# Side-chain changes in a minibinder against a Pucciniales glutathione-specific gamma-glutamylcyclotransferase

Target sequence: MAIDRIFGYGSLIWKPPPFVTGRTPCYVKGYTRRFAQFSHDHRGTPENPGVVVTLVPNSEWLNLPGADEYPSRLVWGVMYTIDPNHAEEVHAYLDEREKDGYELMEVDVFVIKDGQEECYGKSSIYVGHTTNPSFCRPTKLEELASRIHKSIGPSGPNKEYLYHLKREVEALCPEANDPYLSDLEGLVKQLDQTSCSSALRD

Starting binder, 82 residues: MDKELAKKLEEILEYAYEKGIEFVSVEDKDGKKYSFNVKEEIEKIKSGSDDAVESLLEKIKKELGEDISLDDVEFMLWDFDH

The two are predicted to dock like this:
Amino acid sequence: MAIDRIFGYGSLIWKPPPFVTGRTPCYVKGYTRRFAQFSHDHRGTPENPGVVVTLVPNSEWLNLPGADEYPSRLVWGVMYTIDPNHAEEVHAYLDEREKDGYELMEVDVFVIKDGQEECYGKSSIYVGHTTNPSFCRPTKLEELASRIHKSIGPSGPNKEYLYHLKREVEALCPEANDPYLSDLEGLVKQLDQTSCSSALRD
Amino acid sequence: MDKELAKKLEEILEYAYEKGIEFVSVEDKDGKKYSFNVKEEIEKIKSGSDDAVESLLEKIKKELGEDISLDDVEFMLWDFDH
Repeated sequence: MAIDRIFGYGSLIWKPPPFVTGRTPCYVKGYTRRFAQFSHDHRGTPENPGVVVTLVPNSEWLNLPGADEYPSRLVWGVMYTIDPNHAEEVHAYLDEREKDGYELMEVDVFVIKDGQEECYGKSSIYVGHTTNPSFCRPTKLEELASRIHKSIGPSGPNKEYLYHLKREVEALCPEANDPYLSDLEGLVKQLDQTSCSSALRD
Repeated sequence: MDKELAKKLEEILEYAYEKGIEFVSVEDKDGKKYSFNVKEEIEKIKSGSDDAVESLLEKIKKELGEDISLDDVEFMLWDFDH
């Protein structure tokens, strides 16, 4: 297990883990990044859970009832290198914190160099599987957008998580554009405009 | 000990204990970030020991130098939300 390398595909993209010594934009294959993990404690509450991202194997995603058909076989993110003297304690903390369904795995990561794909080695990754009790099964994108728009937790509004994620993913490189994130952002922002316009008129 | 810095560290450790946070980052005025595992200090708080703030301060001084002041640093708590 490559414990001194962690691949971030969600908030890790803009919230690097402690003891970081390096940051490499890269991608993984065979997964789909989706808002498919309930957040009862950061981006929502137990009464009104939010949703954050996980990775689902492409074949599993396509077989889920209601799954969207966006053609995505690459997940762009960042690989962080962790000081080897501290990597075990970082993983111990993450393992304890992720007892609610995220599992530590190992994946190949890839970069684009001179227009060509290059395998950049292996990295650790935390993934919430479809059998996870907190897995959020696919719904219509409008229903997902409504939940993201409404949910607020101790880490702030769920919609701010979405906006930050979309912005940071697009900043990684031109190839990282994610139509799913763009469409979801558009729907949530549409709800903001409707809510704001009503408040100002009243 | 700088009184304002000691009070800030106490607030940070109380919050970290309350939220189950084990890592604190310190950013100096040049933008360099230093990470500290505060699990030891949290255990001191749990056991009723009164030296958790001094323990954290010694860790910070070891990395950033003896002449730190509150005005020269910014503190961040790391809490992972996926």

The site on the target, a glutathione-specific gamma-glutamylcyclotransferase from Pucciniales, included a proline-rich loop from Lys15 to Val20, a helical surface bearing Glu89, Tyr93, Arg97 and Glu98, and a polar patch around Ser11, His42 and Arg43. The starting binder met it mainly through two strands and a C-terminal tail, Trp78 to His82. All structures and binding outcomes here were computed, not measured.

## Candidate 1

Phe80→Tyr/Asp81→Gly was computed to be strongly unfavorable relative to the start. In the binder's tail, Phe80 had rested against target Leu12, Leu94 and Glu98, while Asp81 formed salt bridges with target Lys15 and Arg43. The candidate could not be placed reliably, and the two effects could not be separated.

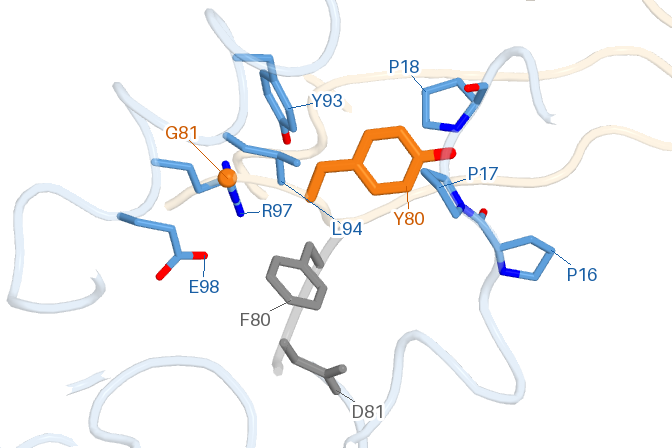
Phe80→Tyr/Asp81→Gly overlaid on the earlier pose, with old side chains gray, new ones orange, and target residues including Tyr93, Leu94 and Glu98 blue. Each close-up shows one of several predicted models, with close polar atoms joined by dashes; the description keeps to bonds found in a majority of the models.

## Candidate 2

With Glu22→Asp/Phe80→Val, the modelled interface deteriorated. Binder loop residue Glu22 had leaned on target Tyr93. Both replacements were shorter and may have fallen short of their partners, but no dependable pose emerged to confirm this.

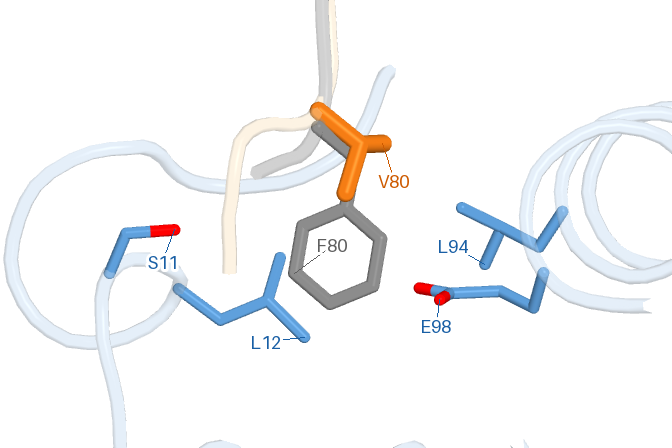
Phe80→Val beside target Leu12, Leu94 and Glu98.

## Candidate 3

Glu22→Asp/Asp81→Pro was predicted to be severely damaging. Besides its salt bridges, binder Asp81 had hydrogen-bonded to target Ser11. Proline removed that carboxylate and restricted the backbone, though the new geometry was uncertain and Asp22 could also have contributed.

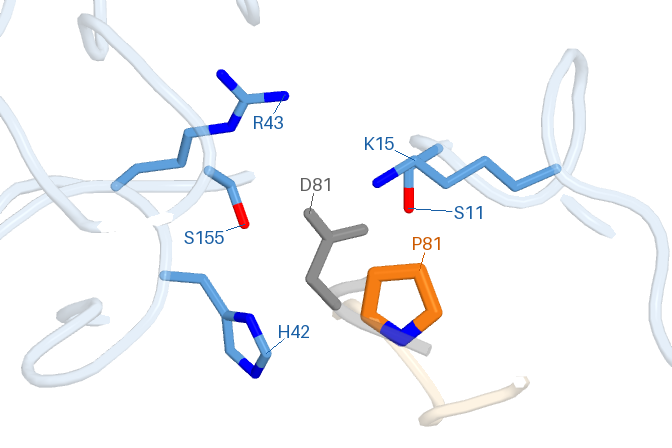
Asp81→Pro near target Ser11, Lys15 and Arg43.

## Candidate 4

Glu22→Leu/Phe23→Leu was computed to be unfavorable. Phe23, on the binder's first strand, had spanned target Pro18 and Phe19 in the loop and Glu89, Val90 and Tyr93 in the helix. Leucine may have bridged these surfaces less well than a flat ring, although its contacts were unresolved.

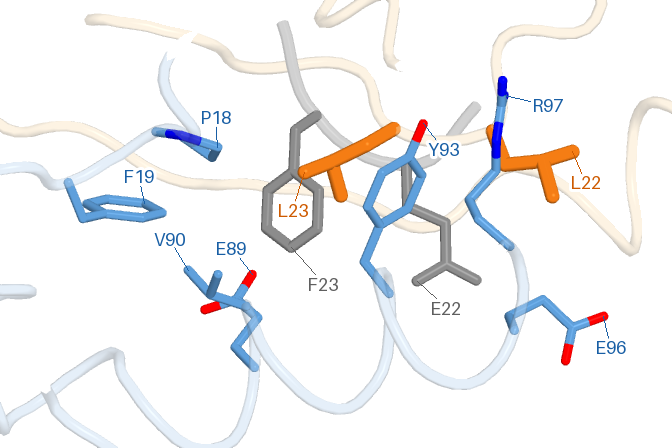
Glu22→Leu/Phe23→Leu with target Pro18, Phe19 and Tyr93.

## Candidate 5

The single change Ser35→Thr was predicted to be damaging. On the binder's second strand, Ser35 had lain against target Pro18 and Phe19 and hydrogen-bonded to the Phe19 backbone. Threonine kept a hydroxyl but gave no trustworthy pose, suggesting little room for its extra methyl group.

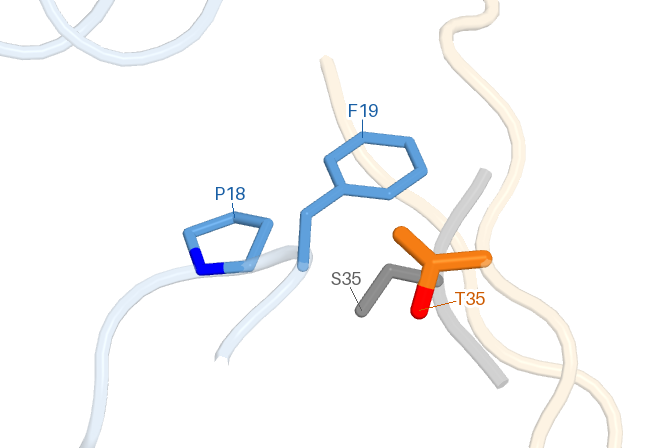
Ser35→Thr beside target Pro18 and Phe19.

## Candidate 6

The modelled interface deteriorated sharply with Phe80→Lys. The binder's placement became uncertain. Putting a charge where the ring had met target Leu12 and Leu94 plausibly cost more than any attraction to target Glu98 could repay.

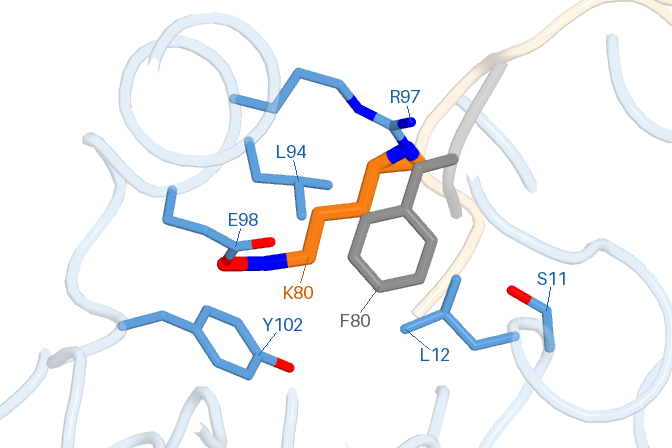
Phe80→Lys among target Leu12, Leu94, Arg97 and Glu98.

## Candidate 7

Phe23→Tyr/Asp81→Phe was computed to be highly unfavorable, leaving the start as the running best. The pair added a hydroxyl to a well-surrounded ring and removed the charge facing target Lys15 and Arg43. Either could have mattered, and no reliable complex was available to inspect.

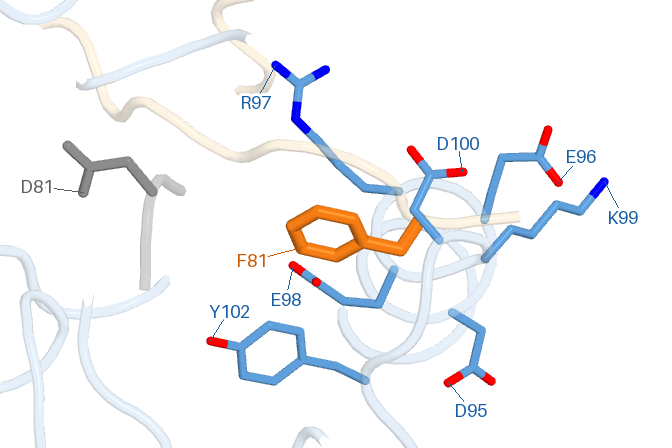
Asp81→Phe overlaid on the earlier pose, with target Glu96, Arg97, Glu98 and Tyr102.

## Candidate 8

With Lys33→Gln/Trp78→His, the modelled interface improved greatly, and this became the running best. On the second strand, Lys33 had lacked a lasting partner, whereas Gln33 hydrogen-bonded to the backbone of target Phe19 and Val20.

Trp78 had bonded to the backbone of target Lys15 and Pro16 and reached as far as Leu94. The smaller His78 kept the Pro16 bond, lay against target Pro17 and Pro18, and bonded through its own backbone to target Tyr93. Binder Met76 also gained contact with target Pro16, while Phe80 left target Glu98. Better pairing with the loop backbone may explain the gain, but neither change was tested alone.

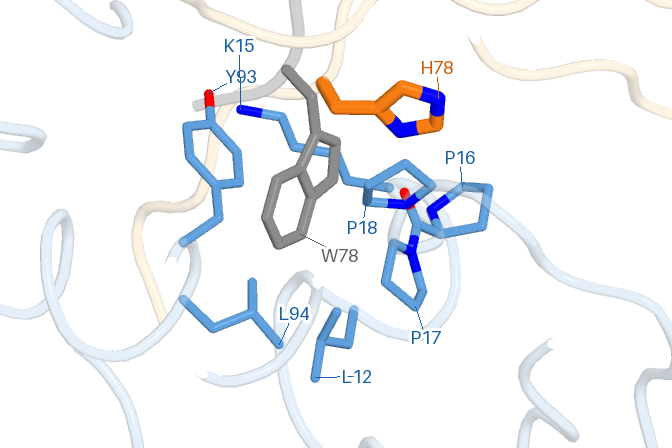
Trp78→His with target Pro16, Pro17, Pro18 and Tyr93.

## Candidate 9

Ser25→Ile/Ser35→Val was predicted to be very damaging. First-strand Ser25 had only grazed target Pro18, and valine lacked the hydroxyl of Ser35. Two branched side chains may have crowded the target loop, though the model settled on no clear arrangement.

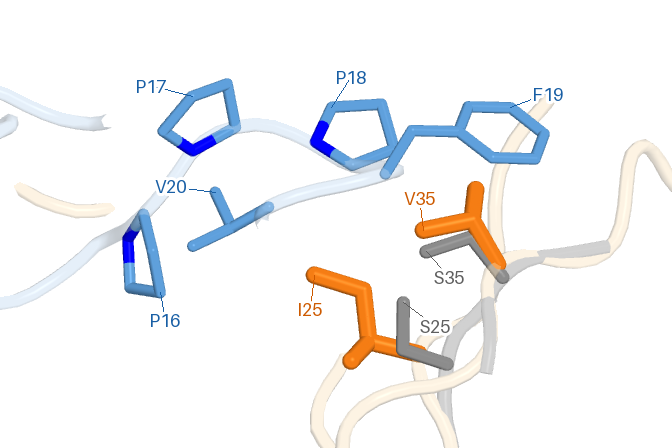
Ser25→Ile/Ser35→Val overlaid on the earlier pose beside target Pro16 through Val20.

## Candidate 10

Phe23→Arg/His82→Ile was computed to be strongly unfavorable. In the running best, the terminal His82 had touched target Tyr9 and Tyr102. Both changes removed contacting rings, and arginine brought charge to a largely nonpolar patch. Without a credible pose, their shares of the loss stayed unknown.

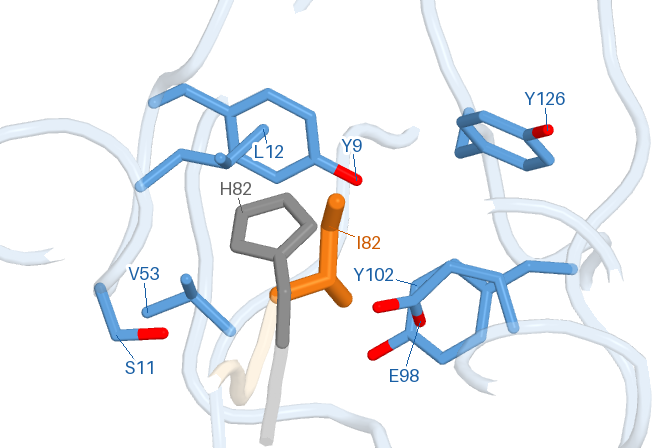
His82→Ile near target Tyr9, Glu98 and Tyr102.

## Candidate 11

His78→Met made the modelled interface deteriorate steeply. Methionine still covered target Pro17 and Pro18 and kept the backbone bond to target Tyr93, but the bond to the target Pro16 backbone disappeared. Added packing, including binder Asp81 against target Tyr161, did not compensate, suggesting that histidine's hydrogen-bonding ring mattered.

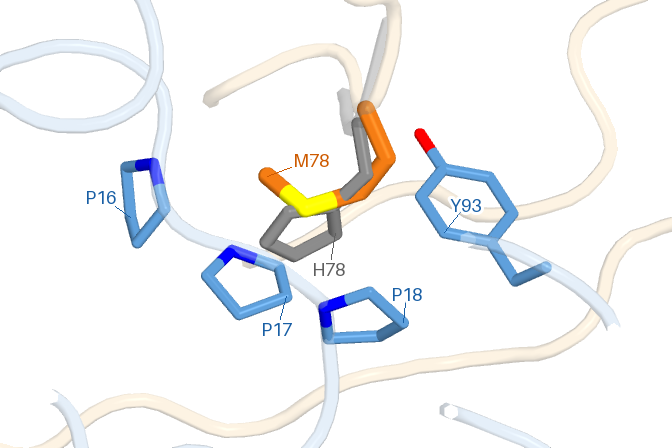
His78→Met beside target Pro16, Pro17, Pro18 and Tyr93.

## Candidate 12

His78→Asn/His82→Asn was predicted to be severely damaging. Asn78 retained only contact with target Pro18, and Asn82 held no persistent partner. Binder Gln33 lost its bonds to the loop, Met76 left target Pro16, and binder Glu40 approached the like-charged target Glu89. The small amides apparently could not jointly stand in for the rings.

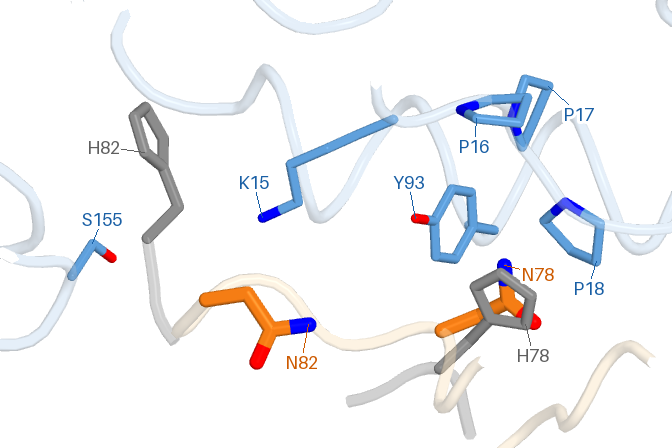
His78→Asn/His82→Asn with the old binder overlaid on the new pose, near target Pro16, Pro18 and Tyr93.

## Candidate 13

On its own, Phe23→Leu was computed to be highly unfavorable. The ring had contacted target Pro18, Phe19, Glu89 and Tyr93, and without it the binder had no well-defined position. This suggested that the site needed phenylalanine's size and shape as well as its hydrophobicity.

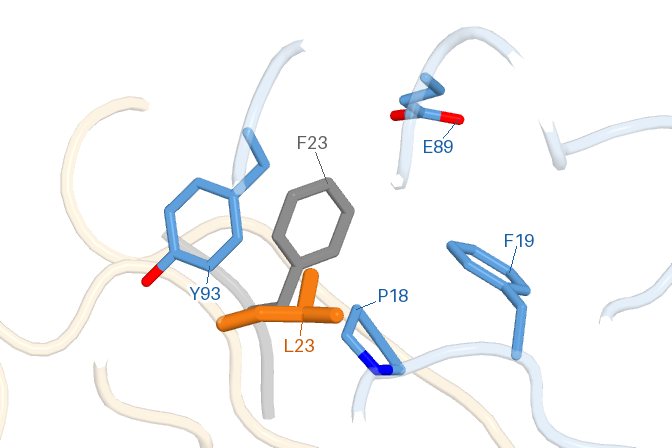
Phe23→Leu overlaid on the earlier pose among target Pro18, Phe19, Glu89 and Tyr93.

## Candidate 14

Asp81→Gly was predicted to be strongly advantageous and was carried into the running best. The salt bridges to target Lys15 and Arg43 and the bond to Ser11 gave way to a hydrogen bond from the glycine backbone to Lys15. Binder His82 gained packing against target His42 and a backbone bond to Arg43. Gln33 gained a bond to the target Pro17 backbone, while Phe23 lost target Tyr93.

Glycine's flexibility may have let the tail settle more comfortably. Candidate 1 had included the same change, but alongside Tyr80 and without Gln33 or His78.

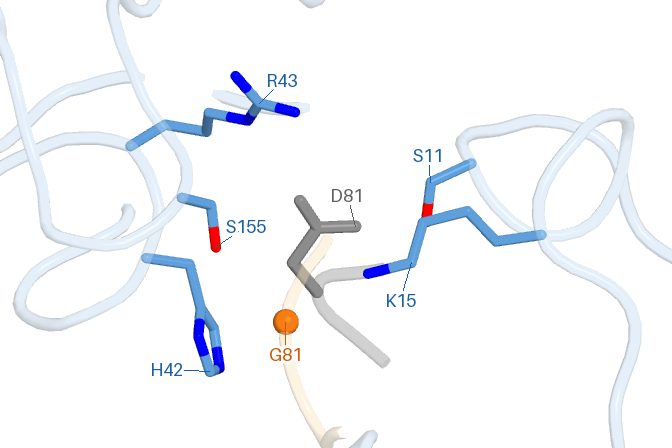
Asp81→Gly near target Ser11, Lys15, His42 and Arg43.

## Candidate 15

Ile12→Ala/Phe80→Tyr was predicted to be tolerated, with essentially no difference, and was not kept. Position 12, in the binder's first helix, made no sustained target contact either way. Tyr80 reproduced what Phe80 now did, lying against target Tyr93, Glu96 and Arg97 and bonding through its backbone to target His42.

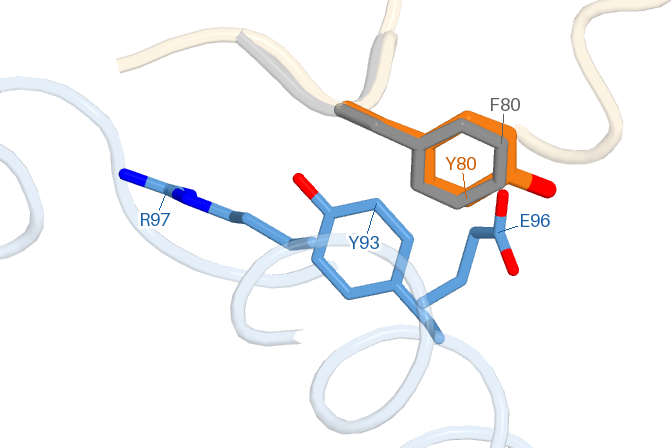
Phe80→Tyr beside target Tyr93, Glu96 and Arg97.

## Candidate 16

The modelled interface improved with Glu27→Phe/Phe80→Tyr, which became the running best. First-strand Glu27 had had no regular partner, whereas Phe27 rested on target Pro16. Tyr80 kept its predecessor's packing but lost the bond to target His42. Binder Gln33 lost its bond to target Phe19, and binder Glu40 drew near target Glu89.

Aromatic rings pack well against proline, making Phe27 a plausible contributor, although no candidate isolated it.

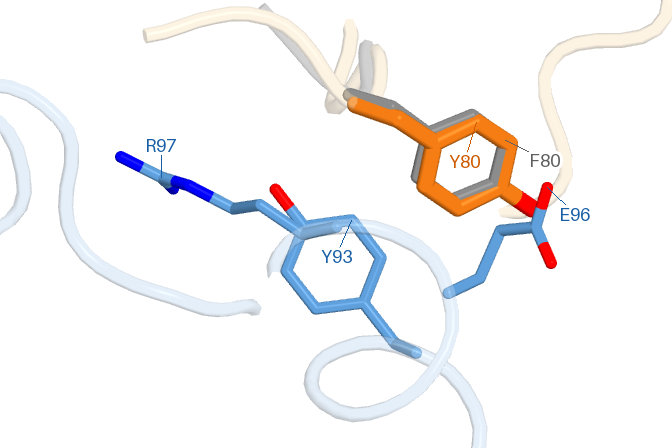
Phe80→Tyr with target Tyr93, Glu96 and Arg97.

## Candidate 17

Ser35→Met/His78→Ile was computed to be very unfavorable. The original residues had hydrogen-bonded to the target backbone at Phe19 and Pro16, respectively. Neither nonpolar replacement could donate a side-chain hydrogen bond, which may explain why no convincing pose formed.

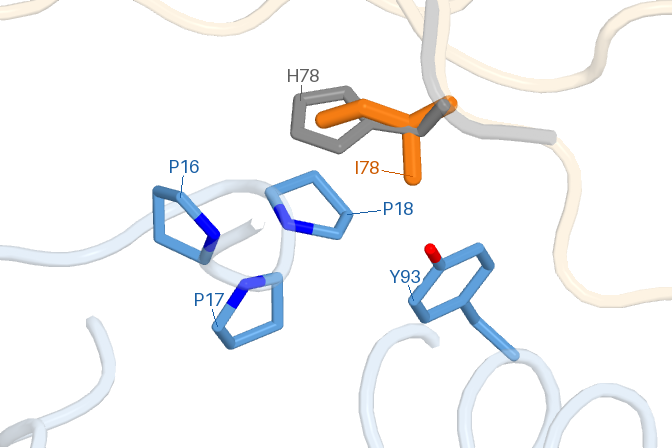
His78→Ile overlaid on the earlier pose near target Pro16, Pro17, Pro18 and Tyr93.

## Candidate 18

With Ser35→Leu/Asp79→Phe, the modelled interface deteriorated greatly. Tail residue Asp79 had formed a salt bridge with target Lys15 and a backbone bond to target Tyr93. Losing that charge or crowding target Phe19 with leucine could have been responsible, but the new contacts could not be established.

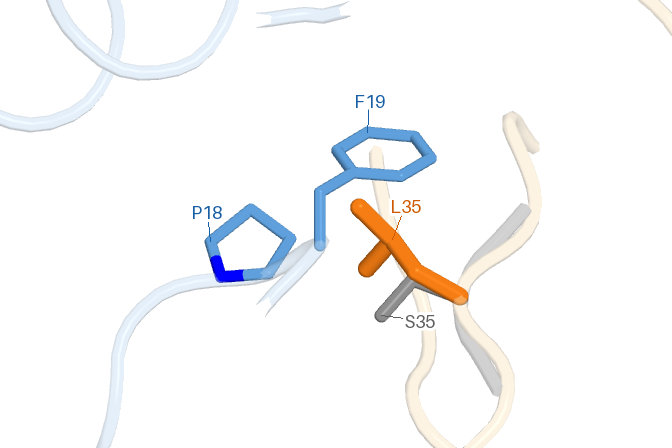
Ser35→Leu overlaid on the earlier pose beside target Pro18 and Phe19.

## Overall best design

Candidate 16 was the overall best, with a modelled interface far better than the start's. It carried Glu27→Phe/Lys33→Gln/Trp78→His/Phe80→Tyr/Asp81→Gly, and its interface was predicted with confidence.

Final sequence: MDKELAKKLEEILEYAYEKGIEFVSVFDKDGKQYSFNVKEEIEKIKSGSDDAVESLLEKIKKELGEDISLDDVEFMLHDYGH

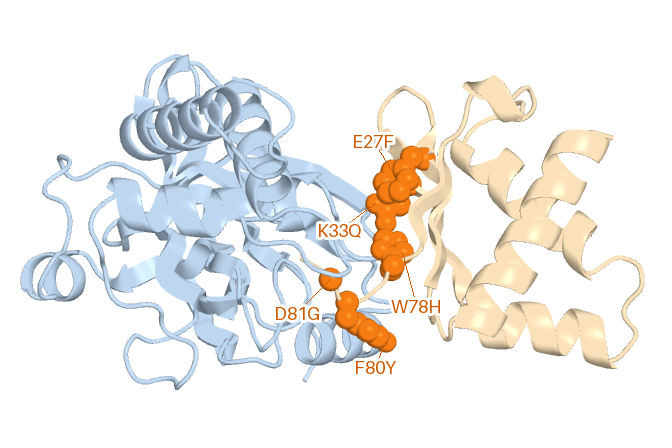
The whole final complex, with the target pale blue, the binder pale orange and side chains that differ from the start as orange spheres.

## What this target wants from a binder

Along the target's proline-rich loop, the predictions favored aromatic packing combined with hydrogen bonds to the backbone. Binder Phe23 bridged loop and helix, while Phe27 and Met76 covered target Pro16. Binder Gln33, Ser35 and His78 bonded to the target backbone at Pro17, Phe19 and Pro16, respectively.

In the tail, the favored design had acidic Asp79 facing target Lys15, an aromatic ring at 80 against the target helix, and flexible Gly81, which helped once Gln33 and His78 were present. The terminal His82 hydrogen-bonded to target Ser11, Arg97 and Glu98 and lay against target Tyr102.

The predictions disfavored leucine at binder position 23, threonine at 35, methionine at 78 and lysine at 80, each tested alone. Every paired change that replaced Phe23, Ser35 or His78 also fared poorly, so the predictions argued against giving up that aromatic bridge or trading those hydrogen bonds for nonpolar bulk.